# Designing a nanobody against ribosomal protein L20

The target is 50S ribosomal protein L20 from the Microgenomates group.

Target sequence: MTKHRLVKAASEATLHAGQYAYAGRKLRKRQLRSLWITRLNIALRQAGMTYSTFINRLKVANITINRKILAEMAVNDSNSFKAIIDKVK

Starting nanobody, numbered sequentially rather than by an antibody scheme: QVQLVESGGGLVQAGGSLRLSCAASGFTSRIILMAWYRQAPGKEREWVAAIIVSSGSTKYADSVKGRFTISRDNAKNTVYLQMNSLKPEDTAVYYCYVFSDNQYWGQGTQVTVSA

This is the structural model for those sequences.
């Protein structure tokens, strides 16, 4: 039964591939978050505001827009995002 | 005066479907975002789905992707949540949310999913 040896070798390759895929997914997620924060900061800088100030002002204003939605607007609908920035300036 | 009128909640069996509606009226400023949130007993209110009005772009919480669909009737300022394949863990009060010149909440509609 050679399948047992193939499973072990495939398991080791799968472990390394799974390890690399996990690291790649983790790295890609971290890189995408950094890109979103950079884009958010550019739009906020134009309004004279830092990211941390923006988040604090949303909190103080009790505005509950989900962060995923904010990131979506920043990337794909800058006019809607600017309207939110203007609300909390 | 701004008004959010929710409807469509109720009791349904697991695997069933419900469609929530929220009619928005009295807005004098452009509506930017319409969304649904929910709050189960003993839990914090959580985001479910959103639609960005200008682009029509939609986003969903991971727990409802593939089962729930948010949509909007442009002519009536009405947002819908089509909920399919309902599970007992979807039991919650569902709140309509609108952001324009300010944020606005509906009073909530109860959704109960029995086993």
């Amino acid at each position: 039964m050679t399948k047992h040896r193939l499973v072990k070798a495939a398991s080791e390759a799968t472990l390394h591939a799974g390890q690399y895929a996990y690291a790649g997914r983790k790295l890609r997620k971290r890189q995408l978050r950094s890109l979103w924060i950079t884009r958010l900061n550019i739009a906020l800088r134009q309004a004279g505001m830092t990211y941390s100030t923006f988040i604090n002002r949303l909190k103080v204003a009790n505005i509950t827009i989900n962060r995923k939605i904010l990131a979506e607007m920043a990337v794909n609908d800058s006019n809607s995002f600017k309207a939110i920035i203007d609300k909390v300036k | 005066q701004v008004q959010l009128v929710e409807s469509g909640g109720g009791l349904v069996q697991a695997g069933g479907s419900l469609r929530l509606s929220c009619a928005a009226s009295g807005f004098t400023s452009r509506i930017i975002l319409m969304a649904w949130y929910r709050q189960a007993p003993g839990k914090e209110r959580e985001w479910v789905a959103a639609i960005i009005v200008s682009s029509g772009s939609t986003k969903y919480a991971d727990s409802v992707k593939g089962r729930f669909t948010i949509s909007r009737d442009n002519a009536k300022n009405t947002v819908y949540l089509q909920m399919n394949s309902l599970k007992p863990e979807d039991t919650a009060v569902y709140y309509c949310y609108v952001f324009s010149d300010n944020q606005y909440w509906g009073q909530g509609t109860q959704v109960t999913v029995s086993a």

All structures and binding effects described here are computed, not measured.

## Design 1

Q: The binder's Ser54, in CDR2, hydrogen-bonds to target Asp77 and Ser80, while its Phe99, in CDR3, rests against target Ile63, Ile65, Ile84 and Lys87. What do Ser54→Gly and Phe99→Tyr do together?

A: Predicted binding is stronger than at the start, and both replacements carry forward. Gly54 only grazes Asp77, but binder Ser55 now meets target Asn76. Tyr99 keeps the three isoleucines and loses Lys87. The aromatic ring still suits this hydrophobic patch, but the contacts do not explain the gain, and neither replacement can take the credit alone.

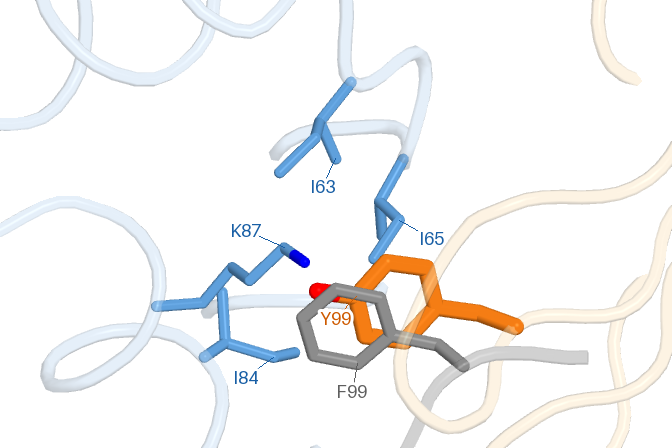
Phe99→Tyr beside target Ile63, Ile65, Ile84 and Lys87, with the old side chain gray, the new one orange and target residues blue. The close-ups each come from a single predicted structure, whose polar contacts are dashed; the discussion ignores those that don't recur across predictions.

## Design 2

Q: Gln103, in the binder's CDR3, touches target Ile63 and hydrogen-bonds to the backbone of Asn62 and Thr64. How does Gln103→Tyr fare?

A: It scores above the best design so far and takes its place. Tyr103 gives up those hydrogen bonds and lies against Asn62 and Ile63. Binder Tyr97 leaves target Ile65 and bonds to the Thr64 backbone, while binder Lys59 reaches target Lys68. The ring probably covers this target loop well, with Tyr97 making up for some of the lost bonding.

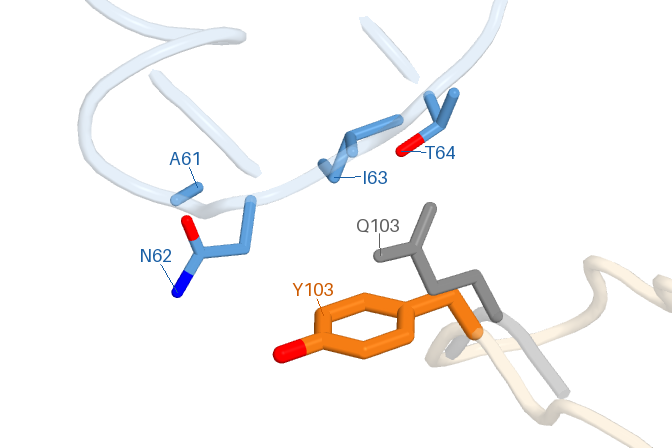
Gln103→Tyr with target Ala61, Asn62, Ile63 and Thr64.

## Design 3

Q: The binder's Ser55, in CDR2, touches Asn76 on a target helix. What follows from Ser55→Arg?

A: Predicted binding is far weaker, so serine stays. Arg55 still touches only Asn76 and forms no salt bridge with the target's nearby Glu72 or Asp77. A long, charged side chain may be costly to confine here without a partner.

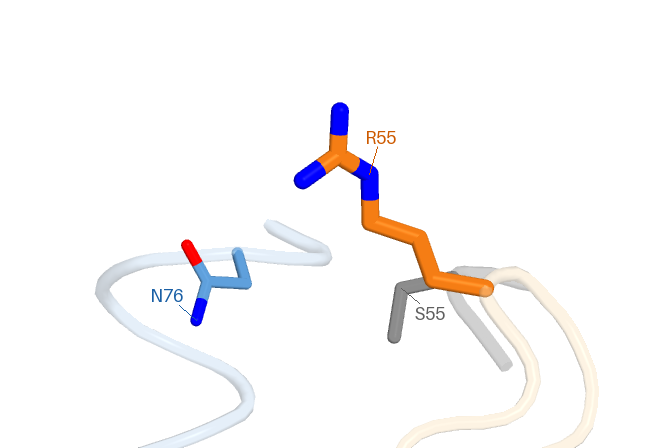
Ser55→Arg with target Asn76.

## Design 4

Q: In the binder's CDR2, Ala50 sits against target Ile69, and Ser57 touches and hydrogen-bonds to target Glu72. What happens with Ala50→Asn and Ser57→Arg?

A: The pair scores far below the best design so far and is dropped. No reliable bound arrangement emerges, so the new contacts are unknown. Asparagine could be too large or too polar beside Ile69, but this design cannot separate the two replacements.

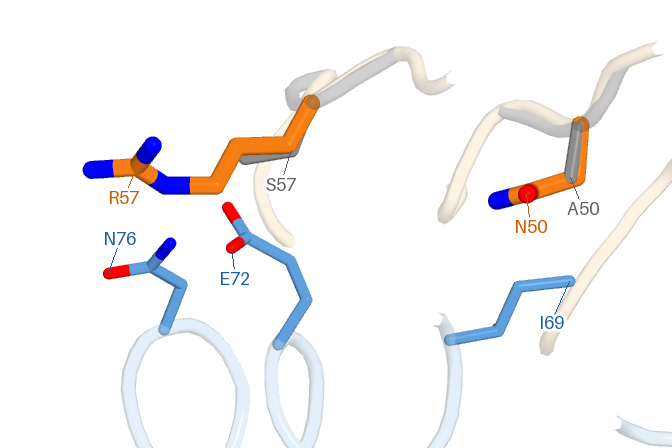
Ala50→Asn and Ser57→Arg laid onto the earlier design's pose, with target Ile69, Glu72 and Asn76.

## Design 5

Q: Ile32, in the binder's CDR1, contacts target Met73 and Ser80. What is the effect of Ile32→Tyr?

A: Predicted binding becomes much weaker, and Ile32 is kept. The nanobody cannot be placed on the target with confidence. One possibility is that a long, flat ring fits poorly where the compact, branched isoleucine meets Met73.

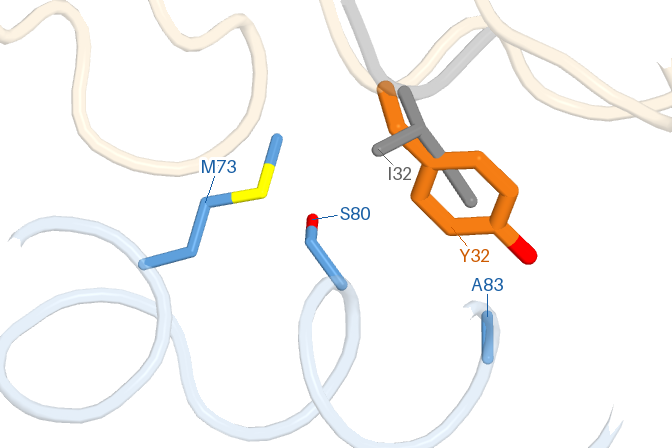
Ile32→Tyr with target Met73, Ser80 and Ala83.

## Design 6

Q: The binder's Ile32 contacts target Met73 and Ser80, and its Tyr103 covers target Asn62 and Ile63. How does Ile32→Tyr fare alongside Tyr103→Arg?

A: This design scores far below the best design so far, and neither replacement is kept. Its position on the target is again uncertain. Ile32→Tyr alone already causes a large drop, so the result says little about arginine at 103.

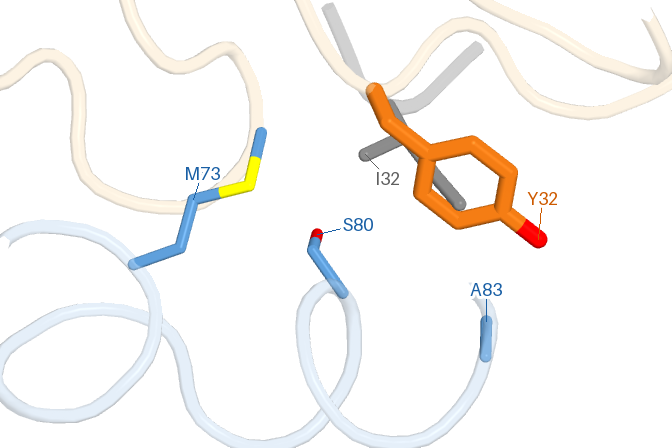
Ile32→Tyr with target Met73, Ser80 and Ala83.

## Design 7

Q: Binder position 55 still holds serine, touching target Asn76. What does Ser55→Ile do?

A: Predicted binding is stronger, making this the best design so far. Ile55 keeps Asn76 and also reaches target Glu72 and Asp77, although binder Lys59 loses target Lys68. Polar and acidic side chains have carbon atoms that offer packing surface, and a branched hydrophobic residue probably covers them better than serine can.

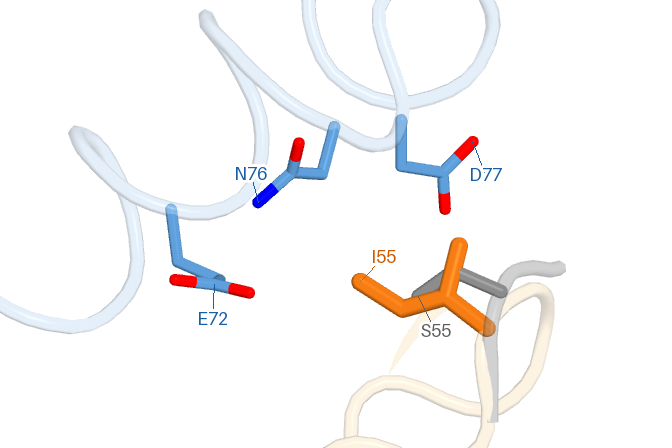
Ser55→Ile with target Glu72, Asn76 and Asp77.

## Design 8

Q: The binder's Ile55 now lies against target Glu72, Asn76 and Asp77, two of them acidic. What comes of Ile55→Lys?

A: The design scores far below its parent, so Ile55 remains. Lys55 touches Asn76 and Asp77 but loses Glu72 and makes no salt bridge. As with arginine, a positive charge finds no partner here, which suggests that this spot rewards shape more than opposite charge.

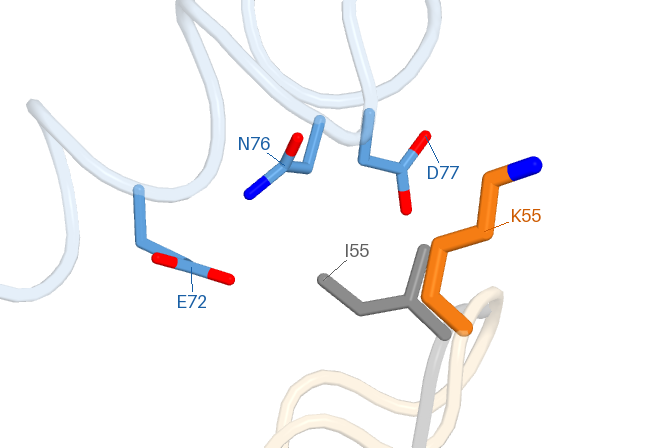
Ile55→Lys with target Glu72, Asn76 and Asp77.

## Design 9

Q: The binder's Arg30, in CDR1, hydrogen-bonds to target Ser80, and its Ile52, in CDR2, contacts target Ile69, Glu72, Met73 and Asp77. How do Arg30→Lys and Ile52→Val fare?

A: Together they give weaker predicted binding and are set aside. Lys30 has no lasting contact with the target, and the shorter Val52 keeps only Met73 and Asp77. Binder Lys59 gains target Lys68 and Ile69, apparently without compensating. The lost hydrogen bond, the reduced packing or both could be responsible.

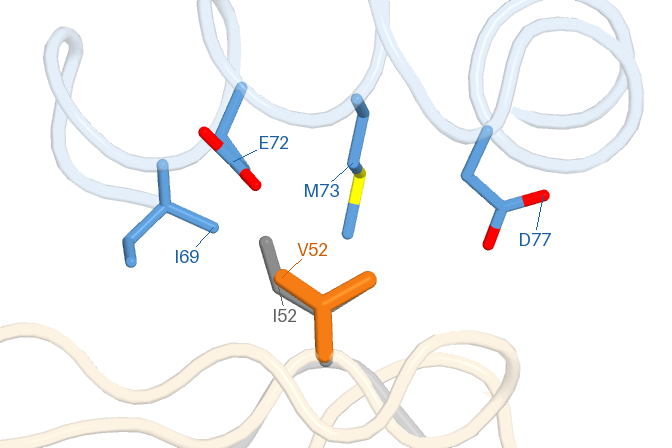
Ile52→Val with target Ile69, Glu72, Met73 and Asp77.

## Design 10

Q: Asn102, in the binder's CDR3, only brushes target Lys87. What is the result of Asn102→Ser?

A: Predicted binding is essentially unchanged, and Asn102 stays. Serine makes the same marginal contact with Lys87. This position probably lies too far toward the rim for a smaller polar residue to matter.

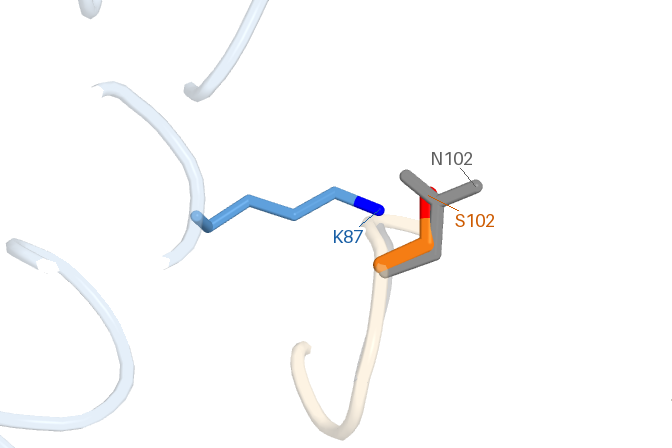
Asn102→Ser with target Lys87.

## Design 11

Q: The binder's Ala50 presents its methyl group to target Ile69. What happens with Ala50→Leu?

A: It scores far below the best design so far and is discarded. No trustworthy model of the complex results. Leucine is hydrophobic like Ile69, so size is the likelier problem. A space with room only for a small side chain would also fit the result with asparagine in design 4.

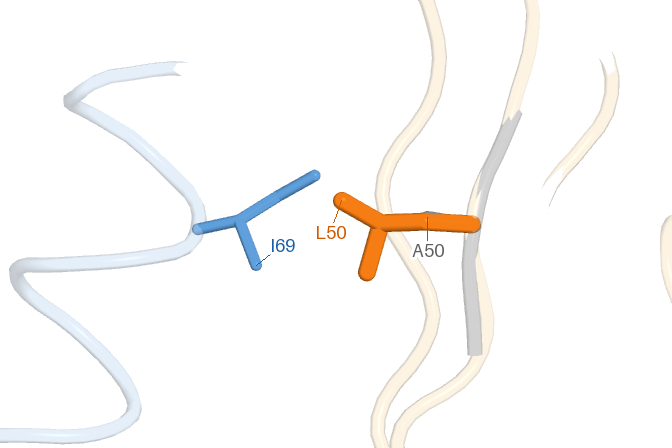
Ala50→Leu laid onto the earlier design's pose, with target Ile69.

## Design 12

Q: The binder's Tyr103 lies against target Asn62 and Ile63. What does removing its hydroxyl, through Tyr103→Phe, do?

A: Predicted binding is weaker, and tyrosine is retained. Phe103 touches the same two residues, while binder Ile55, across the interface, loses target Glu72. The hydroxyl may suit this partly polar loop, but it has no identified hydrogen bond to the target, so the local contacts leave the difference unexplained.

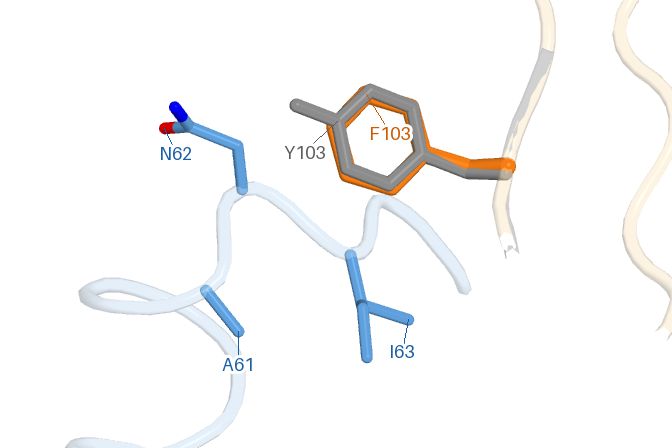
Tyr103→Phe with target Ala61, Asn62 and Ile63.

## Design 13

Q: With Ile55 in place, the binder's Ile32 still contacts target Met73 and Ser80. How does Ile32→Tyr fare in this setting?

A: It scores below the best design so far, and Ile32 stays. This time the complex can be modelled: Tyr32 touches Ser80 and Ala83 but not Met73. Binder Arg30 loses its bond to Ser80 and Ile55 loses target Glu72, while Tyr97 regains target Ile65. The ring seems to miss isoleucine's place and disturb other contacts, consistent with all three designs that carry it.

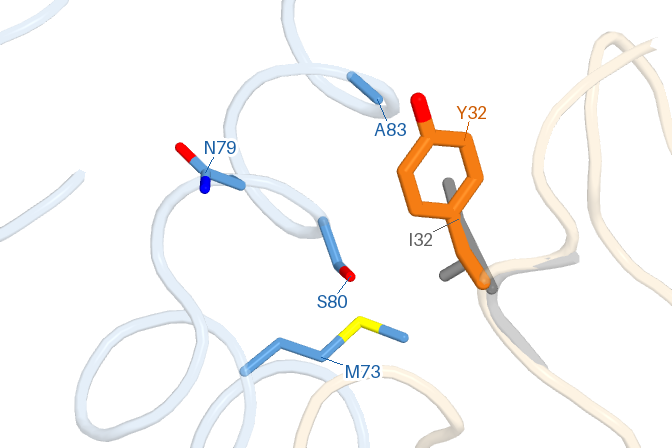
Ile32→Tyr with target Met73, Asn79, Ser80 and Ala83.

## Design 14

Q: The binder's Asn102 makes only glancing contact with target Lys87. What follows from Asn102→Gln, which lengthens the side chain by one carbon?

A: The design scores about level with the best design so far and is not adopted. Gln102 also just skims Lys87. With three polar residues of different lengths performing alike, this side chain probably contributes little.

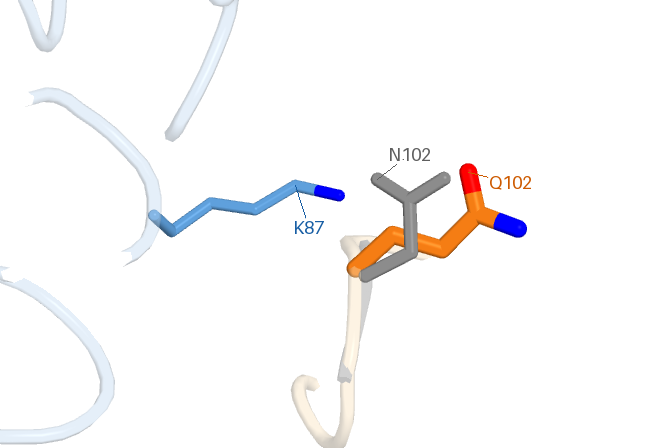
Asn102→Gln with target Lys87.

## Design 15

Q: The binder's Ile55 spans target Glu72, Asn76 and Asp77. What is the effect of Ile55→Thr?

A: Predicted binding is weaker, so isoleucine holds the position. Thr55 reaches only Asp77. Threonine branches like isoleucine but is shorter and more polar, suggesting that branching alone is not enough and that nonpolar bulk matters.

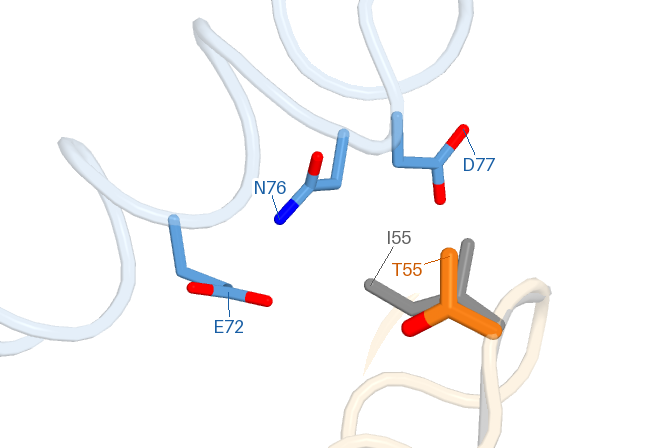
Ile55→Thr with target Glu72, Asn76 and Asp77.

## Design 16

Q: The binder's Tyr99 contacts target Ile63, Ile65 and Ile84, and its Tyr103 contacts target Asn62 and Ile63. What happens when Tyr99→Phe and Tyr103→Gln restore the starting residues?

A: Predicted binding is far weaker, and both tyrosines remain. Phe99 keeps the three isoleucines, and Gln103 touches Ile63 and recovers its backbone bonds to Asn62 and Thr64. However, binder Tyr97 trades its packing and hydrogen bond at Thr64 for contact with Ile65, and Ile55 loses target Glu72. Design 2 suggests that position 103 explains part of the drop, but the share of position 99 is unknown.

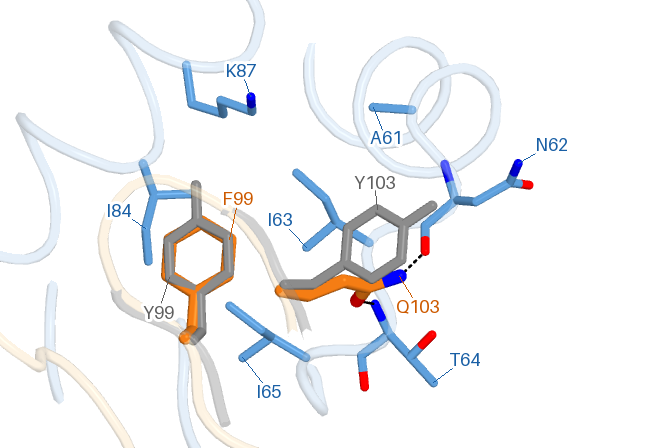
Tyr99→Phe and Tyr103→Gln with target Asn62, Ile63, Thr64, Ile65 and Ile84.

## Design 17

Q: The binder's Ser57 touches target Glu72, and its Tyr103 covers target Asn62 and Ile63. How do Ser57→Arg and Tyr103→Asp fare together?

A: They score below the best design so far and are not carried forward. Arg57 forms a salt bridge with Glu72, but binder Ile55 and Lys59 both lose their packing against it. Asp103 touches Ile63 and hydrogen-bonds to Thr64 while losing Asn62, and binder Tyr97 gains target Ile65. The new polar bonds may not repay the lost packing, though this design alone cannot say which replacement is responsible.

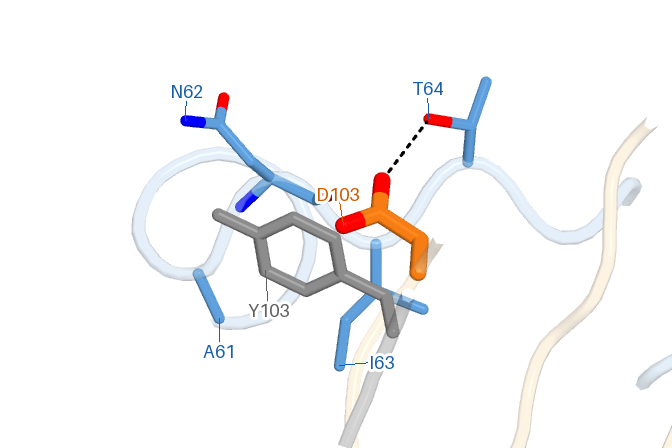
Tyr103→Asp with target Ala61, Asn62, Ile63 and Thr64.

## Design 18

Q: The binder's Ser57 rests against target Glu72. What does Ser57→Arg do on its own?

A: Predicted binding is about the same, so Ser57 stays. Arg57 lies against Glu72 and forms a salt bridge with it, while binder Ile55 loses that contact, and the two effects may cancel. This points to Tyr103→Asp as the main cost in design 17. It also casts suspicion on Ala50→Asn in design 4, although that design has a different parent.

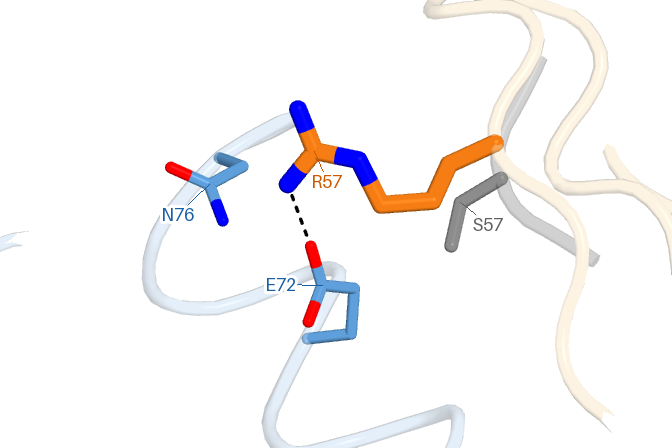
Ser57→Arg with target Glu72 and Asn76.

## The best design overall

Design 7 is the best, with far stronger predicted binding than the start and a confidently modelled interface. It carries Ser54→Gly, Ser55→Ile, Phe99→Tyr and Gln103→Tyr.

Its sequence: QVQLVESGGGLVQAGGSLRLSCAASGFTSRIILMAWYRQAPGKEREWVAAIIVGIGSTKYADSVKGRFTISRDNAKNTVYLQMNSLKPEDTAVYYCYVYSDNYYWGQGTQVTVSA

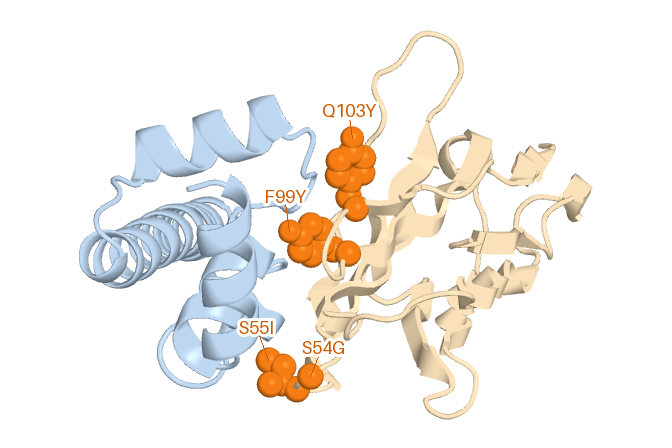
The whole final complex, with the target pale blue, the binder pale orange and the side chains that differ from the start as orange spheres.

## What the predictions favor

Against the target's helical face around Ile69 and Met73, the predictions favor closely fitted nonpolar side chains: binder Leu33, Ile32 and Ile52, with Trp47 alongside and a small Ala50. Ile55 extends this cover over target Glu72, Asn76 and Asp77. Arg30 bonds to target Ser80, and Lys59 pairs with Glu72.

At the target loop from Asn62 to Ile65, they favor aromatic residues. Binder Tyr103 covers Asn62 and Ile63, and Tyr99 meets Ile63, Ile65 and the helical Ile84. Tyr37 and Tyr97 bond to the Thr64 backbone, Trp105 lies against Thr64, and the Asp101 backbone bonds to target Lys87. Several of these binder residues are never varied, and Gly54 and Tyr99 are never tested singly.

The predictions argue against larger residues at binder position 50, tyrosine at 32, and positive charge or a small polar residue at 55. At 103, tyrosine is preferred to glutamine, phenylalanine and probably aspartate. Arginine at 57 and serine or glutamine at 102 make little difference. Overall, well-fitted packing is predicted to serve this target better than added positive charge, even beside its acidic residues.